Interviewer: The target is a metalloregulator from Staphylococcus, and the sequence shown may be only one domain of it. The patch in question mixes positively charged lysines with stiff, greasy prolines, a tyrosine and a few small polar residues. A binder must answer the charge and cover the greasy surface at once. What is the evidence here?

Designer: All of it is computed. The structures are modelled, and every verdict is a prediction taken from the model's own interface score, so nobody knows yet whether any of these designs binds.

Interviewer: Here are the two starting sequences.

Target: MLTEEKEDYLKAILTHDGDRSFVSNKTLSQYLNIKPPSVSEMVSRLEKSGYVTTKPYKGVQLSEQGLTYTLDIIKKAPITRIIFN

Starting binder: MSEELEKSFNELRNDTEEAIRKLRAKDEEEEEENKFIAKETLNDLKYFIKDAKKEGDEEIADEAQMYHDQLKEALA

Modelled complex:
Amino acid sequence: MLTEEKEDYLKAILTHDGDRSFVSNKTLSQYLNIKPPSVSEMVSRLEKSGYVTTKPYKGVQLSEQGLTYTLDIIKKAPITRIIFN
Amino acid sequence: MSEELEKSFNELRNDTEEAIRKLRAKDEEEEEENKFIAKETLNDLKYFIKDAKKEGDEEIADEAQMYHDQLKEALA
Repeated sequence: MLTEEKEDYLKAILTHDGDRSFVSNKTLSQYLNIKPPSVSEMVSRLEKSGYVTTKPYKGVQLSEQGLTYTLDIIKKAPITRIIFN
Repeated sequence: MSEELEKSFNELRNDTEEAIRKLRAKDEEEEEENKFIAKETLNDLKYFIKDAKKEGDEEIADEAQMYHDQLKEALA
């Protein structure tokens, strides 16, 4: 189980379509209100742990492991399932 | 030239111009952050130039090299 800070990064990456495209560190810095050196360091940690992949000038994308983990920590009440199932 | 390479180049050009502008403003409070961003942008330009050359987009590679050299000078 990752720290809350790491989970916030993964959620932010998913929010910006990081499951199918790359998200820039600039976008993450602006969205999370975290300074660029700290974003770069955290993204590097997440990559070393296998939760994201990075490409120069393109940014960061969720790995298969990262996407699975992020979807698992996102909880939504299944109101429509209760009513229609 | 691919649409993805062109889009990436447009973003890098804008990032480079902003990085140079911020370095030239000489804001002491943001100096370390601005240098960090400039160095990351320089590295991104280096890899972009390699990709552009690999795809045979020599005009874009030459233009990106120009931005790389301008940013490196602003960092010096």

Interviewer: How does the starting binder sit on the target?

Designer: It uses two helices. On helix 1, the binder's Ser8 and Leu12 lie against the target's Tyr57, while Asp15 and Glu18 form salt bridges with the target's Lys26. On helix 2, Glu33, Phe36 and Ile37 cover the target's Pro36, with Phe36 also reaching Pro37 and Ser40. Binder Glu40 hydrogen-bonds to target Ser40. Further along, Asp44, Tyr47, Phe48 and Asp51 surround Tyr57, and Tyr47 touches Pro56 too.

Interviewer: The first mutant carries three mutations on helix 2: Glu33Arg, Glu40Arg and Phe48Ile. How does it fare?

Designer: Its predicted affinity is far lower, so the starting design remains the running best. Before, Glu33 touched Pro36, Glu40 bonded to Ser40 and Phe48 covered Tyr57. The model cannot place the mutant reliably, so there are no new contacts to read. One likely factor is that two acids become positive charges beside a lysine-rich patch.

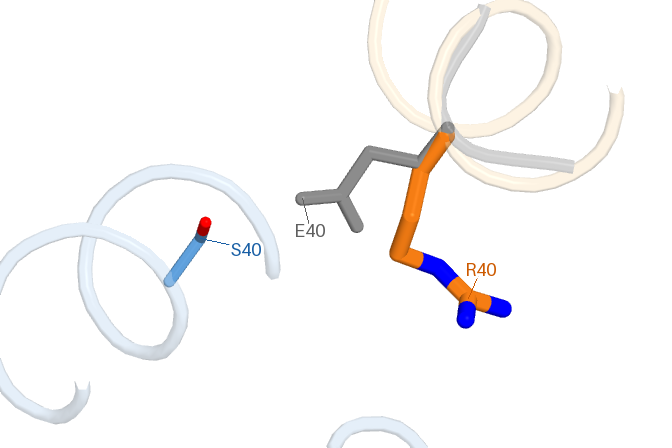
Glu40Arg laid onto the earlier design's pose, with the old side chain gray, the new one orange and the target's Ser40 blue. Dashes in these pictures mark polar contacts in a single prediction; the description keeps to bonds found in a majority of the models.

Interviewer: Next come Glu4Asp and Leu5Ile on helix 1, with Tyr47Arg on helix 2.

Designer: That mutant is inferior by the score, though not drastically, and it is set aside. Asp4 gains a salt bridge with the target's Lys58, where Glu4 made only slight contact. Ile5 loses Leu5's faint touch on Tyr57. Arg47 still lies against Pro56 and Tyr57, as the tyrosine did. Swapping an aromatic ring for a charge may cost something there, but the contacts don't settle it.

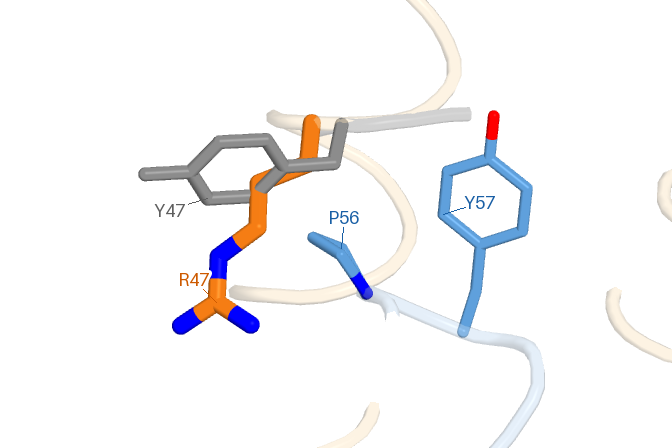
Tyr47Arg beside the target's Pro56 and Tyr57.

Interviewer: What about Leu12Phe on helix 1 together with Glu33Leu on helix 2?

Designer: Far inferior by the score; the running best stands. Leu12 had been resting on Tyr57 and Glu33 on Pro36, and the model finds no trustworthy pose for their replacements. Phenylalanine is bulkier than leucine, and Glu33Leu removes a negative charge near lysines. Either could plausibly hurt, and the pair can't be separated.

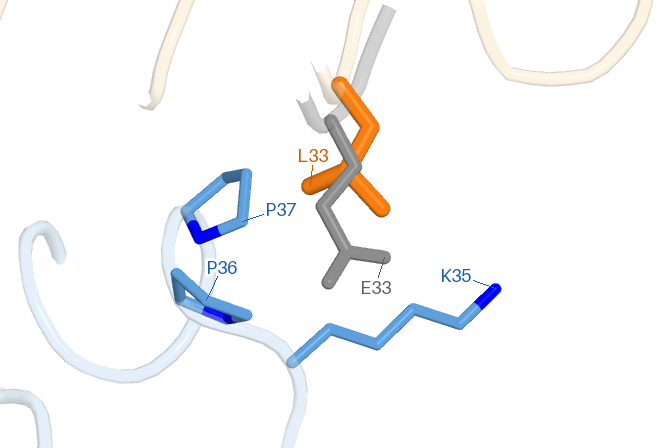
Glu33Leu near the target's Lys35, Pro36 and Pro37.

Interviewer: Then Leu5Ala on helix 1, with Phe36Glu and Asp44Leu on helix 2.

Designer: Predicted affinity drops steeply, and the mutant is not carried forward. Leu5 had little contact to lose. Phe36 covered Pro36, Pro37 and Ser40, while Asp44 hydrogen-bonded to the backbone of Tyr57 and lay against that residue. With no dependable pose, the new contacts are unknown. The mutations probably clash with their surroundings in character: a charge arrives among prolines, and a greasy side chain replaces a hydrogen-bonding one.

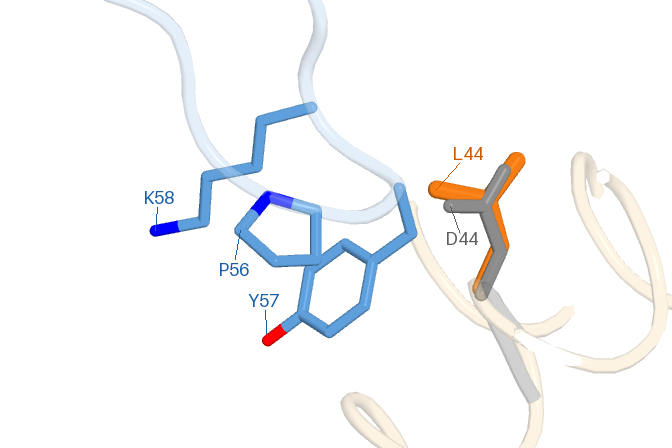
Asp44Leu laid onto the earlier design's pose, with the target's Pro56, Tyr57 and Lys58.

Interviewer: The next mutant has Leu5Val and Asp15Tyr on helix 1, plus Asp44Ala on helix 2.

Designer: By the score it is far inferior, so the starting design still leads. Here the binder is modelled in a different place. Tyr15 gives up the salt bridge with Lys26 and lies against the target's Ile79, Ile83 and Phe84. Ala44 only grazes Ile82 and Ile83, and Val5 has no lasting contact. Losing two acids that held the original site may have loosened its grip, though which mutation matters most is unclear.

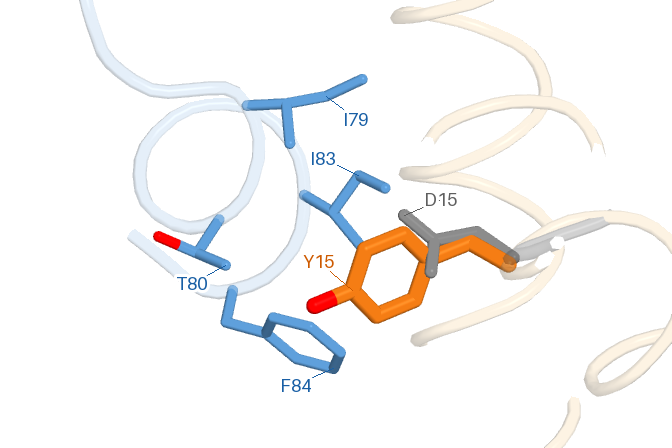
Asp15Tyr with the earlier binder laid onto the mutant's pose, beside the target's Ile79, Thr80, Ile83 and Phe84.

Interviewer: Now three on helix 2: Phe36Tyr, Glu40Gln and Tyr47Leu.

Designer: Much lower predicted affinity, and no change to the running best. Tyr36 keeps Pro36 and Pro37 but loses Ser40. Gln40 no longer holds Ser40 at all, whereas Leu47 keeps both of its neighbors, Pro56 and Tyr57. The visible losses gather around Ser40, which may be part of the reason. Gln40 also lacks the negative charge of glutamate.

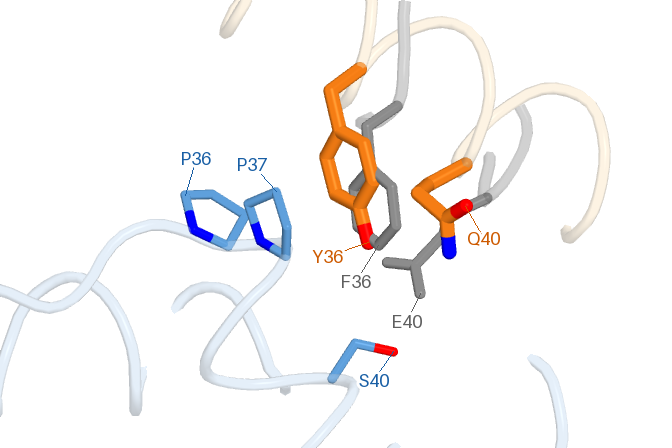
Phe36Tyr and Glu40Gln near the target's Pro36, Pro37 and Ser40.

Interviewer: How about Ser8Asp on helix 1 with Ile37Val on helix 2?

Designer: This mutant is superior by the score and becomes the running best. Asp8 stays against Tyr57, as Ser8 did, and adds a salt bridge with the target's Lys58. Val37 still covers Pro36, just as isoleucine did. The new negative charge facing a lysine is the likelier source of the gain, but the two mutations were not tested apart.

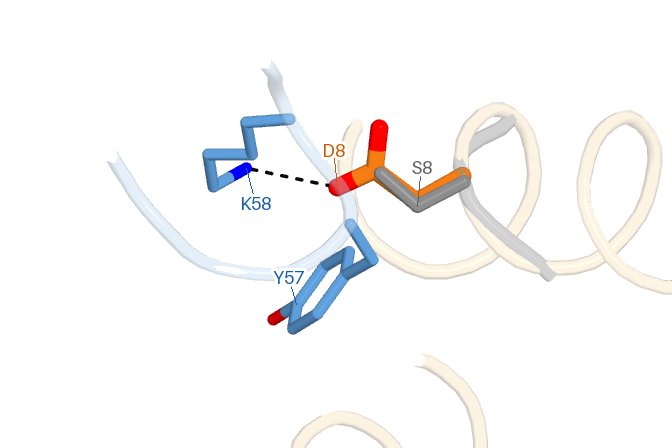
Ser8Asp beside the target's Tyr57 and Lys58.

Interviewer: From that design, Phe36Glu and Val37Ala are made side by side on helix 2.

Designer: The prediction is far lower affinity, so both are dropped. Glu36 loses Pro36, Pro37 and Ser40, and Ala37 loses Pro36. Even the unchanged Glu33 comes away from Pro36. A charged residue and a very small one probably cannot cover the prolines as the greasy pair does.

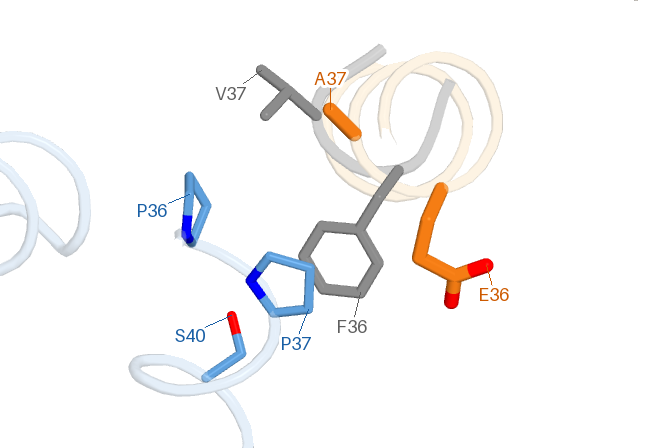
Phe36Glu and Val37Ala near the target's Pro36, Pro37 and Ser40.

Interviewer: And Glu4Trp on helix 1, with Asp44Tyr and Tyr47Met on helix 2?

Designer: Far inferior by the score, and the running best is kept. In that design Glu4 forms a salt bridge with Lys58, Asp44 bonds to the backbone of Tyr57, and Tyr47 covers Pro56 and Tyr57. The model offers no reliable pose for the mutant. Two of the three mutations remove a negative charge, which may weaken the match to this lysine-rich surface.

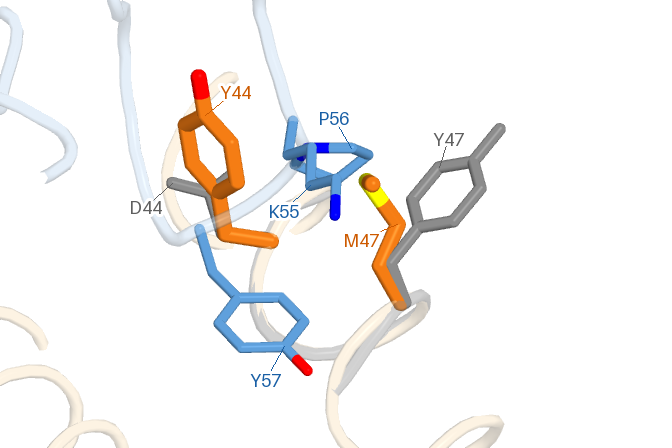
Asp44Tyr and Tyr47Met laid onto the earlier design's pose, with the target's Lys55, Pro56 and Tyr57.

Interviewer: Asp8Glu on helix 1 keeps the charge, while Glu33Lys on helix 2 reverses it. What happens?

Designer: Predicted affinity falls sharply, and the mutant is discarded. Asp8 had held Tyr57 and Lys58, and Glu33 had covered Pro36; the mutant's own contacts can't be read with any confidence. Placing a lysine near the target's lysines is the more obvious suspect. Still, the longer side chain at position 8 is not cleared.

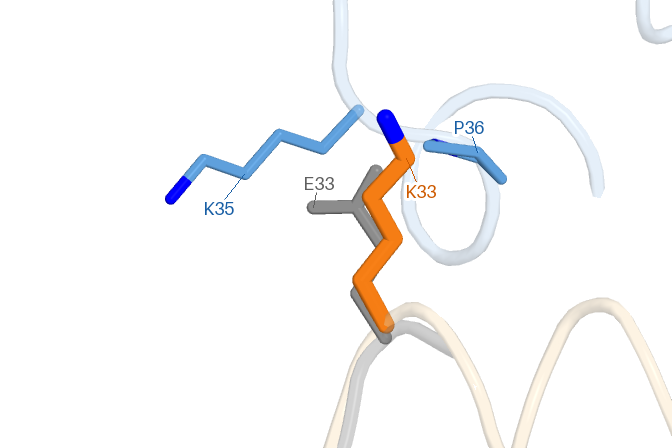
Glu33Lys laid onto the earlier design's pose, with the target's Lys35 and Pro36.

Interviewer: Next, Asp44Pro and Phe48Val, both on helix 2.

Designer: This one is also far inferior by the score, leaving the running best in place. Asp44's bond to the backbone of Tyr57 and Phe48's cover over the same residue have no readable replacement. Proline tends to disrupt a helix, so it may disturb more than its own contact, and valine is smaller than phenylalanine.

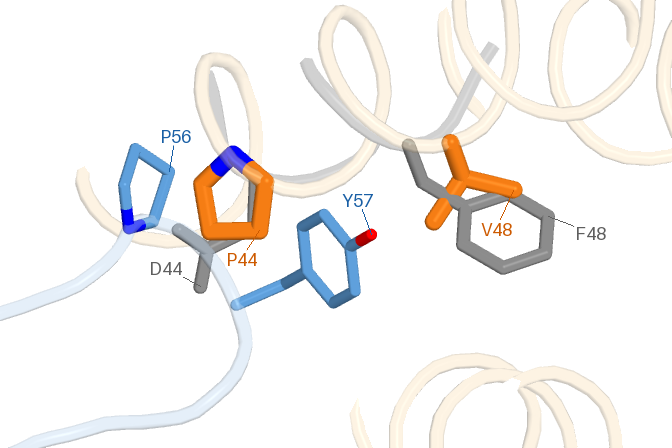
Asp44Pro and Phe48Val laid onto the earlier design's pose, with the target's Pro56 and Tyr57.

Interviewer: Then Met1Ser and Ala76Gln in the loops at the two ends, with Glu6Gln on helix 1.

Designer: Predicted affinity is higher, and this mutant takes over as the running best. None of the three positions has a steady target contact before or after, so the interface doesn't explain the gain. Nor can it be assigned to any one of the mutations.

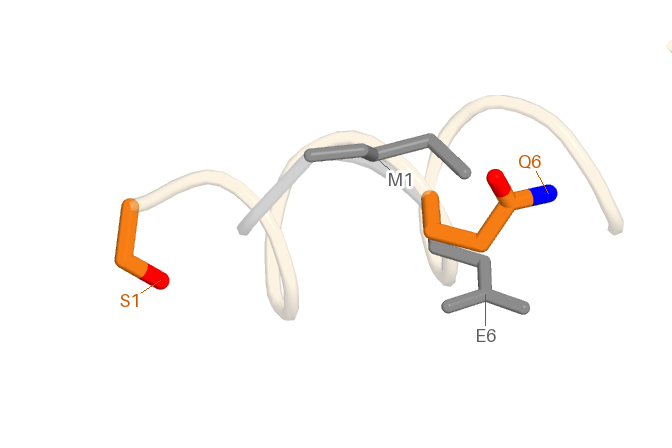
Met1Ser and Glu6Gln with the earlier binder laid onto the mutant's pose, where no target residue is close enough to be drawn.

Interviewer: Back to helix 2, with Glu33Gly, Asp44Glu and Tyr47Gln.

Designer: Far lower predicted affinity; the mutant is rejected. Gly33 loses Pro36. Glu44 still lies against Tyr57 but gives up the hydrogen bond to its backbone, even though the charge is unchanged. Gln47 keeps Pro56 and Tyr57. The longer acid at 44 may not fit as aspartate does, and glycine has no side chain to offer.

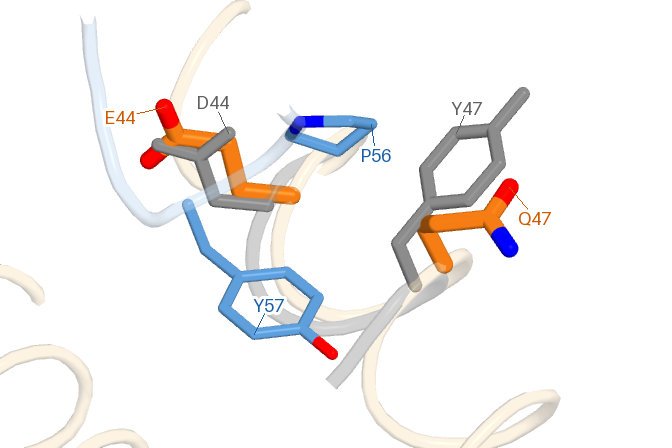
Tyr47Gln and Asp44Glu near the target's Pro56 and Tyr57.

Interviewer: What about Leu12Val on helix 1, with Phe36Met and Glu40Tyr on helix 2?

Designer: It is inferior by a wide margin, so the running best holds. Val12 loses Tyr57, and Met36 keeps only Pro37. Tyr40 lies against Pro37 and Ser40 but makes no hydrogen bond. The unchanged Glu33 shifts from Pro36 to Lys35 and Pro37. Valine is probably too short to replace leucine here, and the new contacts evidently don't compensate in the prediction.

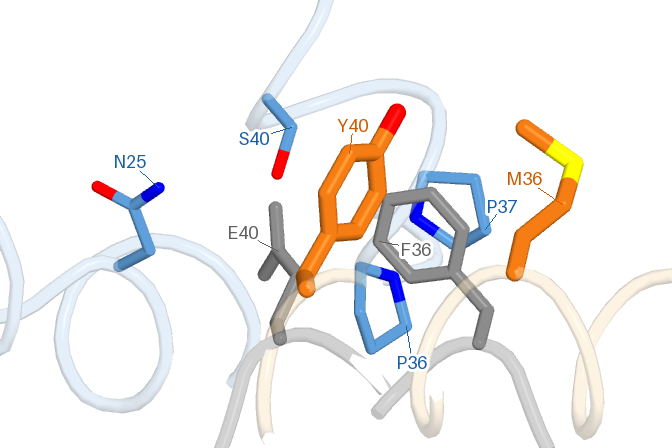
Phe36Met and Glu40Tyr near the target's Asn25, Pro36, Pro37 and Ser40.

Interviewer: Asp8Tyr on helix 1, with Phe36Arg and Glu40Arg on helix 2?

Designer: Again the predicted affinity is far lower, and nothing is carried forward. At stake were Asp8's salt bridge with Lys58, Phe36's cover over the prolines and Ser40, and Glu40's bond to Ser40. No credible pose replaces them. The mutant swaps two acids for other residues and adds two positive charges, a poor expected match for lysines.

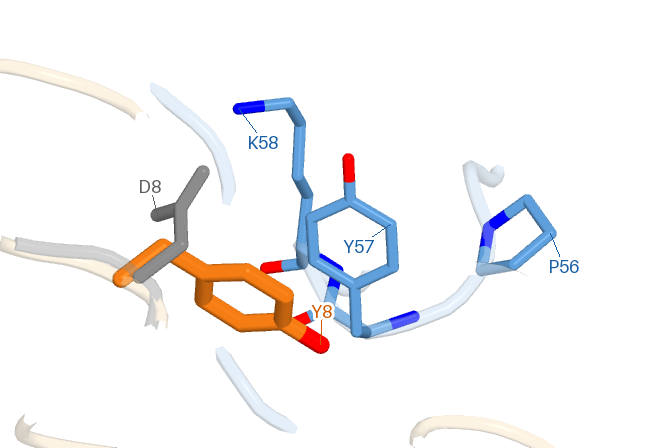
Asp8Tyr laid onto the earlier design's pose, with the target's Pro56, Tyr57 and Lys58.

Interviewer: And Leu5Val on helix 1, with Glu40Asn and Asp51Trp on helix 2?

Designer: Far inferior by the score, so the running best is unchanged. Leu5 barely met Tyr57, but Glu40 bonded to Ser40 and Asp51 to Tyr57. The mutant's pose is too uncertain to show what replaces them. Both helix 2 mutations remove an acid, and tryptophan is far larger than aspartate, so either may contribute.

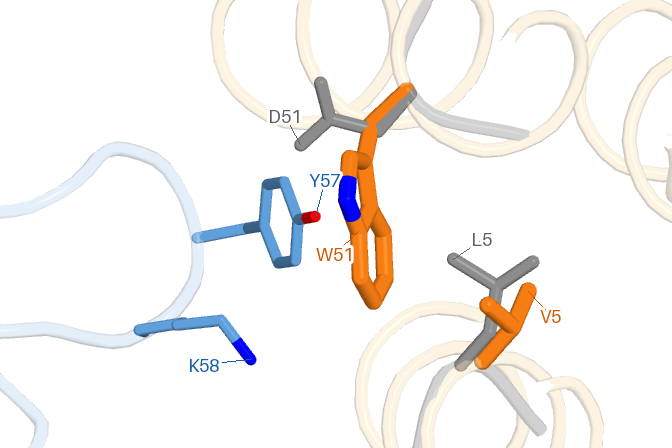
Asp51Trp and Leu5Val laid onto the earlier design's pose, with the target's Tyr57 and Lys58.

Interviewer: Which design stands at the end?

Designer: The one with Ser8Asp, Ile37Val, Met1Ser, Glu6Gln and Ala76Gln together. Its predicted affinity is far higher than the starting design's, and its modelled interface is confident.

Final binder: SSEELQKDFNELRNDTEEAIRKLRAKDEEEEEENKFVAKETLNDLKYFIKDAKKEGDEEIADEAQMYHDQLKEALQ

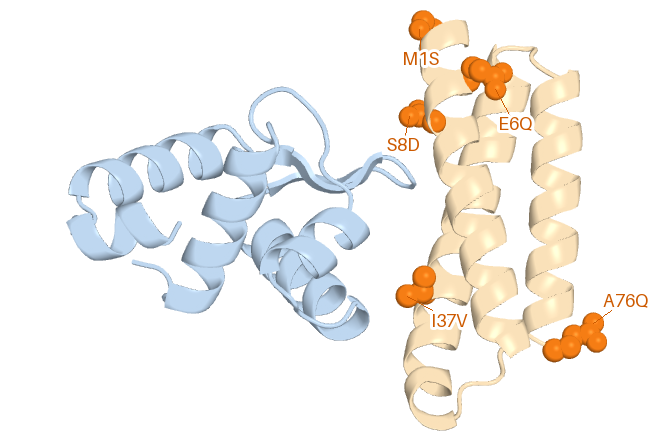
The whole final complex, with the target pale blue, the binder pale orange and the side chains that differ from the start shown as orange spheres.

Interviewer: So what does this target want from a binder?

Designer: The predictions favor acids facing its lysines: Asp8 and Glu4 toward Lys58, Asp15 and Glu18 toward Lys26. Glu18 was never mutated, so its value is only inferred from its contact. Over Pro36 and Pro37 they favor a greasy surface, with phenylalanine at 36 and valine or isoleucine at 37. Around Tyr57, leucine at 12, aspartate at 44 and 51, and phenylalanine at 48 look best kept. Tyr47 also looks worth keeping, though several replacements hold the same contacts. Glutamate suits 33 and 40, where every substitution tried sits in a far inferior mutant.

What to avoid, on these predictions, is positive charge at 33, 36 or 40, a negative charge at 36, and proline at 44. The doubt is that mutations always came in groups, so no single position is proven decisive. And the gain from the mutations at 1, 6 and 76 is a reminder that contacts don't explain everything the score rewards.